The target is a peptide chain release factor domain-containing protein from Alphaproteobacteria.

Target sequence: MQAETLAAIEAIKSAINLLRKHVGWDTALGRAAALEAQISSPNFWDSQENAQRVMREKTHLDQQIAAITELETQLQDQMDLIQLAEEENDTELVDEANAELARWLKSLAKNSLKACCLAKRMVITAL

Starting binder: SRRKRRMRRRLRMRKFPAMKELAAGVAAAQEHADGEMDPSDLIDEALGGFIESMEAIREAEDALN

All structures and binding changes here are computed from modelled interfaces rather than measured.

## Variant 1: positions 29, 40 and 52

Swapping A29→I, S40→K and E52→F in the starting binder sends computed binding sharply down. Of the original residues, only S40 reaches the target, grazing its H22. The variant has no reliable bound structure, and the old contacts do not explain so large a loss. The starting binder remains the template, the best design so far and the basis for the next swaps.

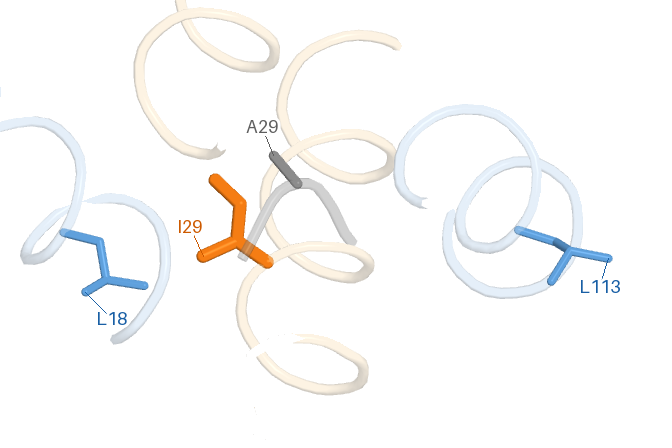
Binder swap A29→I, with the old side chain gray, the new one orange, and target L18 and L113 blue. The close-ups each come from a single predicted structure, whose polar contacts are dashed; the description keeps to bonds found in a majority of the models.

## Variant 2: positions 15, 23 and 28

K15→Q, A23→P and A28→G are predicted to weaken binding greatly. In the template's first helix, K15 lies against target Q78 and A23 against target A11 and I12, while A28 has no steady partner. The variant cannot be placed with confidence. Proline and glycine both tend to destabilize helices, which may be the cause.

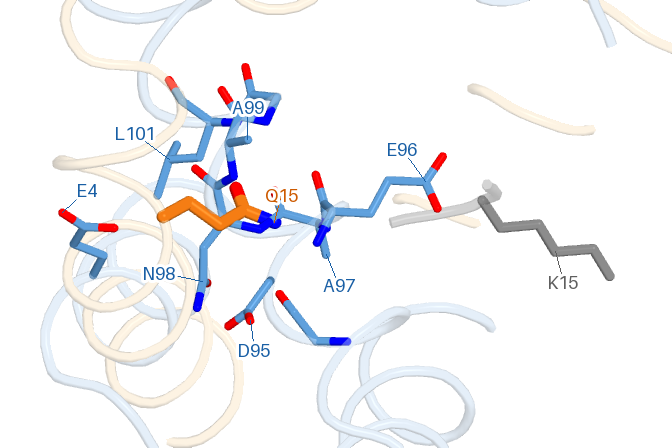
K15→Q overlaid on the template's pose, with target residues including E96, A97, E100 and L101.

## Variant 3: positions 6, 40 and 43

With R6→H, S40→Q and I43→N, the design is expected to be a much weaker binder. Template R6 forms a salt bridge with target E92, and I43, on the second helix, rests against target H22. The new arrangement is uncertain, but losing a charge pair and a hydrophobic contact could both contribute.

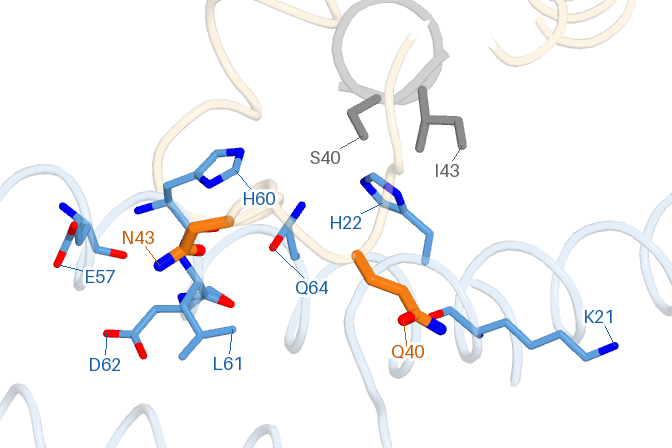
I43→N and S40→Q overlaid on the template's pose, near target K21, H22, H60 and Q64.

## Variant 4: positions 16, 20 and 44

Computed binding falls steeply with F16→M, K20→N and D44→Q. The binder's F16 ring nestles among target T5, A8, I9, I12, Q78 and I82. Its K20 meets target A8 and L101, and its D44 hydrogen-bonds to target H60 and Q64. No dependable complex emerges. Loss of the ring is a plausible cause, though the swaps cannot be separated.

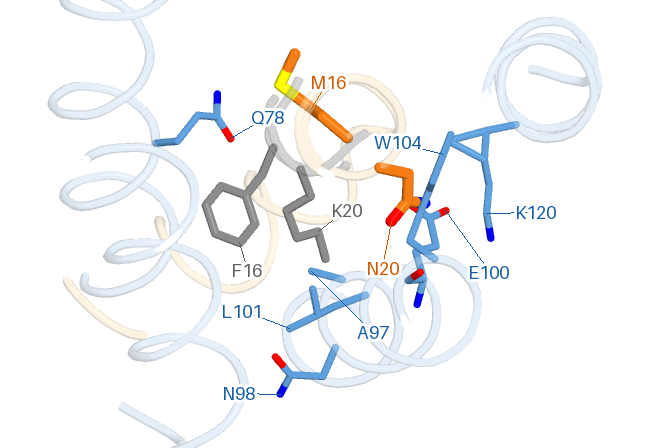
F16→M and K20→N overlaid on the template's pose, with target Q78, E100, L101 and W104.

## Variant 5: positions 15 and 23

K15→L and A23→Q are predicted to weaken binding severely. The variant's contacts cannot be modelled reliably. Both new residues suit a helix, so crowding is a likelier explanation than a damaged backbone: glutamine may not fit where the binder's alanine methyl meets target A11 and I12.

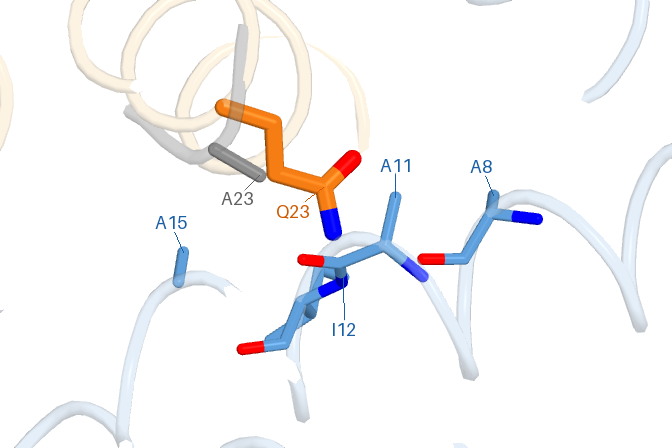
A23→Q overlaid on the template's pose, beside target A8, A11, I12 and A15.

## Variant 6: positions 30 and 39

Q30→M and P39→R make computed binding go up. Binder position 30 touches target L18 before and after, position 39 has no steady partner in either design, and the binder shifts on the target. Methionine plausibly suits leucine better than a polar amide does, although replacing proline in the second helix may also help. Both swaps enter the template.

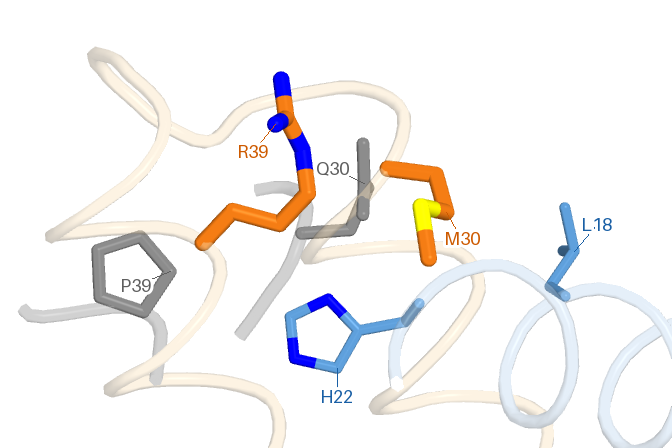
Q30→M and P39→R, shown with target L18 and H22.

## Variant 7: positions 15, 30 and 45

The variant carrying K15→R, M30→E and E45→A is expected to bind far more weakly. In the template, K15 touches target Q78 and hydrogen-bonds to target Q74; arginine keeps only the former contact as the binder shifts. Binder position 45 stays out of steady contact. The new glutamate puts a charge against target L18, probably a poor match for that nonpolar side chain.

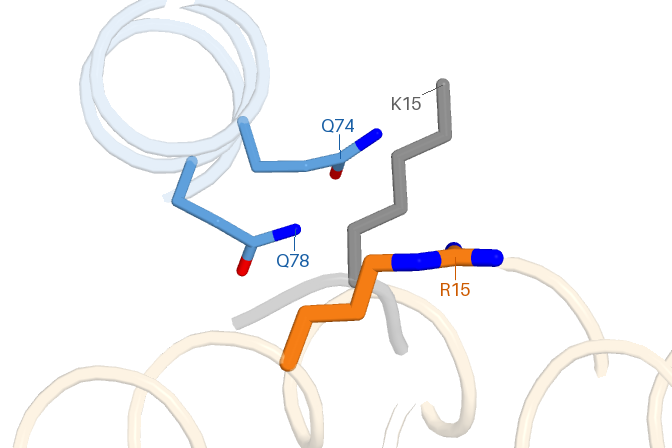
K15→R beside target Q74 and Q78.

## Variant 8: positions 40 and 50

S40→P and F50→D drive computed binding far down. Template F50 lies across target E70 and L71, and the variant finds no convincing placement. Aspartate would remove the leucine's hydrophobic cover and bring like charges together, while proline could distort the second helix.

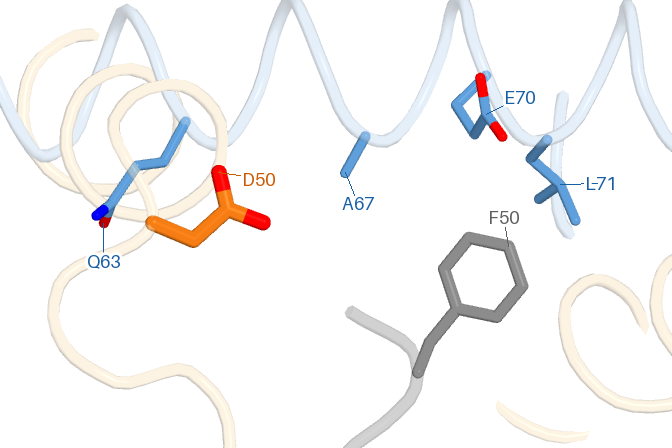
F50→D overlaid on the template's pose, with target Q63, A67, E70 and L71.

## Variant 9: positions 20 and 53

K20→I and S53→T are predicted to strengthen binding. The template's lysine touches only target A8, whereas isoleucine also reaches target W104 and L118. As the binder resettles, its P17, A24 and H32 gain contacts with target W104, L118 and L113, respectively, and its F16 leaves target Q78. Since binder position 53 has no steady contact, hydrophobic filling by I20 is the likelier source of the gain. Both swaps are carried forward.

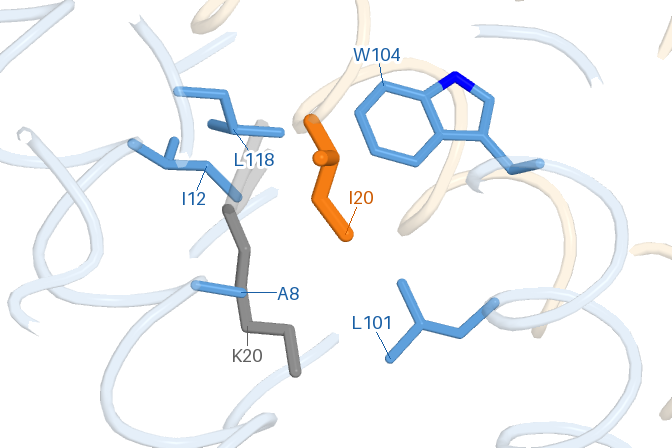
K20→I among target A8, I12, L101, W104 and L118.

## Variant 10: positions 9, 14 and 50

Computed binding drops heavily with R9→E, R14→Y and F50→V. Template R9 forms salt bridges with target D90 and E92, while its R14 only brushes target E100. The new complex is too uncertain to read. Reversing the charge could repel the acidic pair, and valine may be too short to cover target E70 and L71.

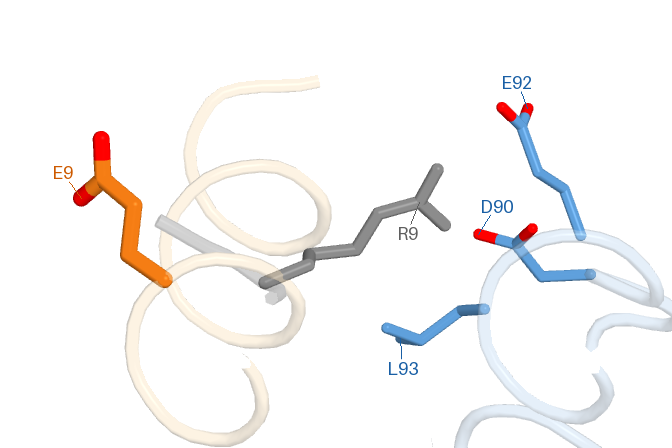
R9→E with target D90, E92 and L93.

## Variant 11: positions 15 and 26

K15→Q with V26→I is expected to give a weaker binder. The hydrogen bond from binder position 15 moves from target Q74 to Q78. Isoleucine keeps valine's contacts with target A15, L18 and L19, but binder F50 and I51 lose touch with target E70. The extra carbon may nudge the helices out of place, though either swap could be responsible.

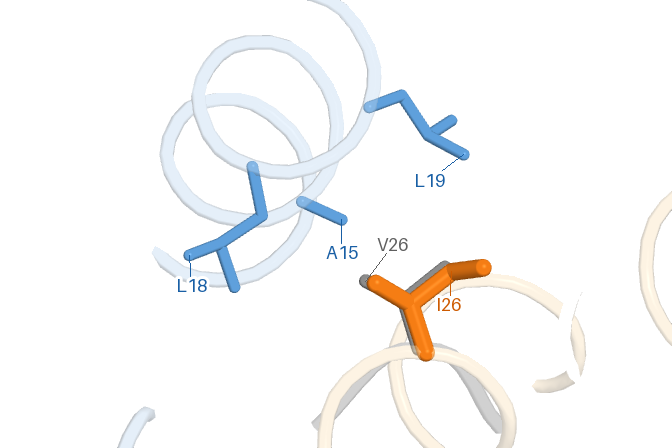
V26→I against target A15, L18 and L19.

## Variant 12: positions 15, 17 and 21

With K15→S, P17→F and E21→D, computed binding goes up. Phenylalanine keeps proline's neighbours, target E100 and W104, and adds target L101, though a backbone hydrogen bond to W104 is lost. Aspartate also gives up a hydrogen bond to that tryptophan but preserves the salt bridge with target K114. Serine merely grazes target Q74.

Elsewhere, binder F16 gains target Q78 and L101, while binder R6 and R9 each lose a salt bridge. Better nonpolar packing, perhaps with a more regular helix, seems to outweigh the polar losses. All three swaps join the template.

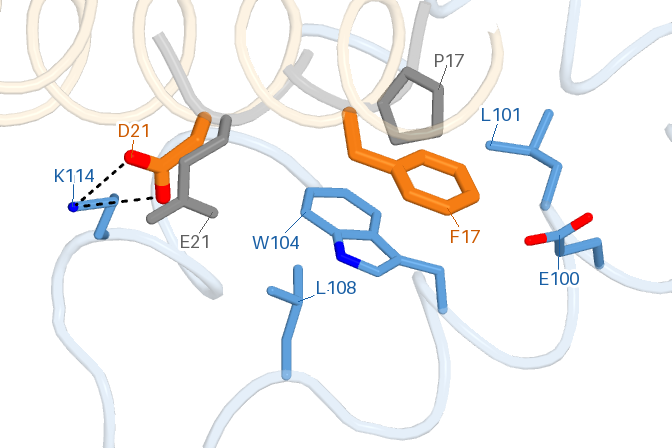
E21→D and P17→F with target E100, L101, W104, L108 and K114.

## Variant 13: positions 16 and 22

F16→V and L22→N are predicted to weaken binding greatly. Template F16 fills the pocket around target A8, I9, I12 and L101, and its L22 meets target L71. No trustworthy bound structure results. Shrinking one hydrophobic side chain and making the other polar probably strips packing from the middle of the interface.

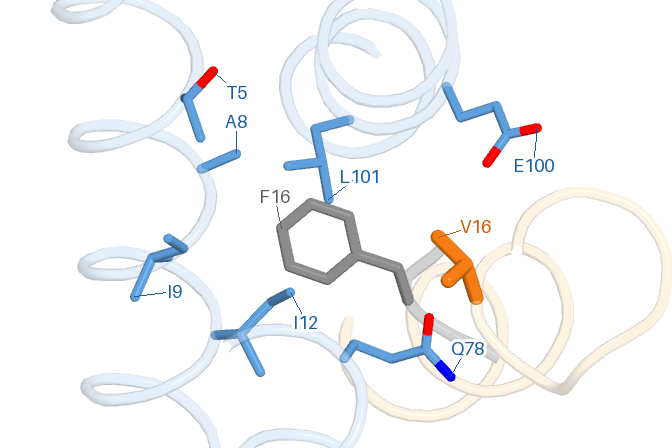
F16→V among target T5, A8, I9, I12, Q78 and L101.

## Variant 14: positions 23, 30 and 40

A much weaker binder is expected from A23→R, M30→F and S40→L. Arginine trades alanine's contact with target I12 for target A11 and A15, phenylalanine stays on target L18, and leucine settles against target H22. Binder F16, M19 and I20 lose target T5, Q78 and L118, respectively. Added bulk, perhaps chiefly the arginine's, may be loosening the first helix's fit.

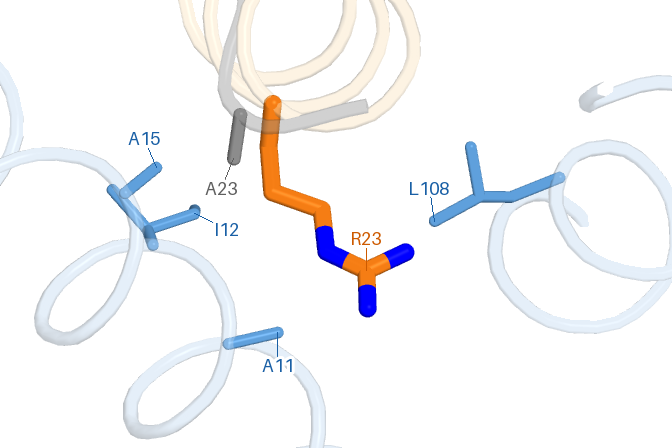
A23→R with target A11, I12, A15 and L108.

## Variant 15: positions 26 and 31

V26→W and E31→F take computed binding sharply down. Template V26 sits among target A15, L18 and L19, while its E31 touches target C117 and pairs with target K120. The variant's placement is unresolved. Tryptophan is probably too large for the valine's niche, and phenylalanine cannot keep the salt bridge.

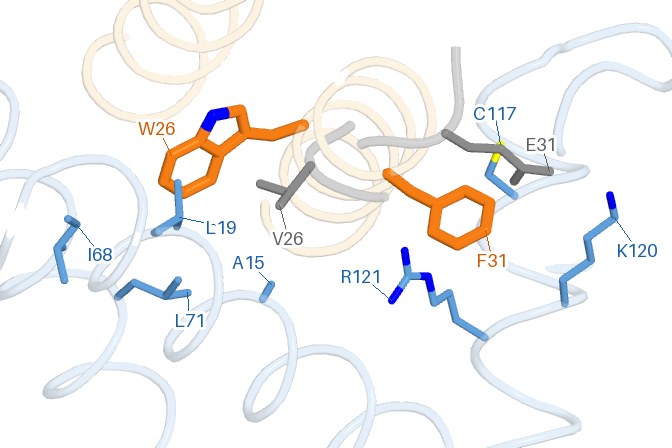
V26→W and E31→F overlaid on the template's pose, with target A15, L19, C117 and K120.

## Variant 16: positions 26 and 58

V26→H and R58→Q are predicted to weaken binding by a wide margin. The new contacts are uncertain. Histidine would bring a larger, polar ring to target A15, L18 and L19, and glutamine would forfeit the salt bridge between binder R58 and target E70. Either could account for the loss.

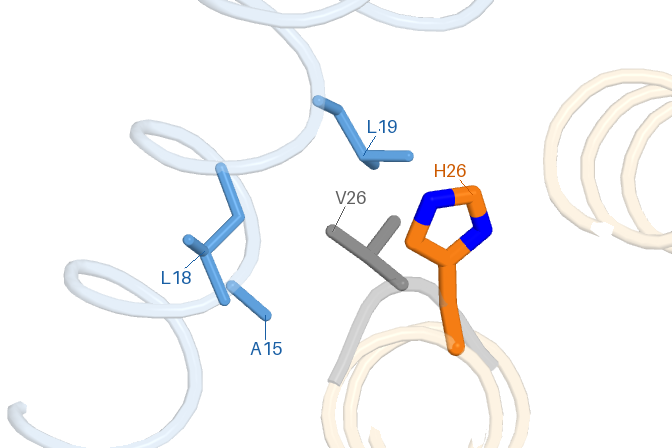
V26→H beside target A15, L18 and L19.

## Variant 17: positions 20 and 54

Computed binding goes far down with I20→M and M54→T. The new methionine retains target A8 and W104 but exchanges target L118 for M122. Threonine touches target E70 and hydrogen-bonds to target Q74, where the old side chain rested. Meanwhile, binder F16 loses target T5 and L101, and binder D21 loses target W104. Compact, branched isoleucine may seat this region better, although neither swap is tested alone.

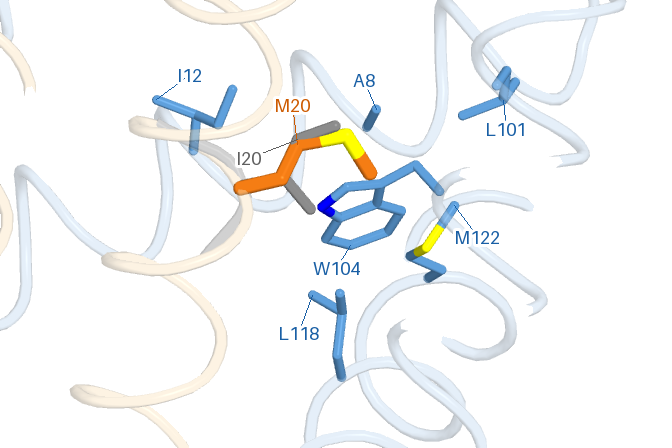
I20→M among target A8, W104, L118 and M122.

## The resulting design

Variant 12 is the best overall and is expected to be a much stronger binder than the start. It carries K15→S, P17→F, K20→I, E21→D, Q30→M, P39→R and S53→T.

Final binder: SRRKRRMRRRLRMRSFFAMIDLAAGVAAAMEHADGEMDRSDLIDEALGGFIETMEAIREAEDALN

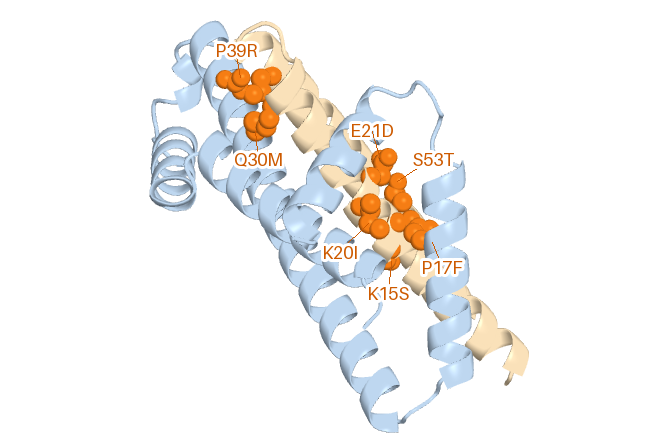
The final complex, with the target pale blue, the binder pale orange and side chains that differ from the start as orange spheres.

## What the target favors

The predictions favor a continuous hydrophobic face on the binder's first helix. Aromatic F16 fills the pocket by target I9 and I12, and binder M19 spans target I12, L71 and L75. Binder F17 and I20 together cover target L101, W104 and L118, while binder M30 meets target L18. Between these larger residues, the binder does best with small ones, alanine at 23 and valine at 26.

On the second helix, the favored design keeps hydrophobic I43, L47 and F50 against target H22, L19 and L71, respectively. Charged residues line the edges: binder D21, E31 and R58 pair with target K114, K120 and E70, and binder D44 hydrogen-bonds to target H60 and Q64.

The predictions disfavor replacing the binder's rings at 16 and 50, enlarging 23 or 26, and placing acids against the target's leucines or acidic residues. Every variant combines swaps, so these preferences are inferences, best supported where different replacements at one position point the same way.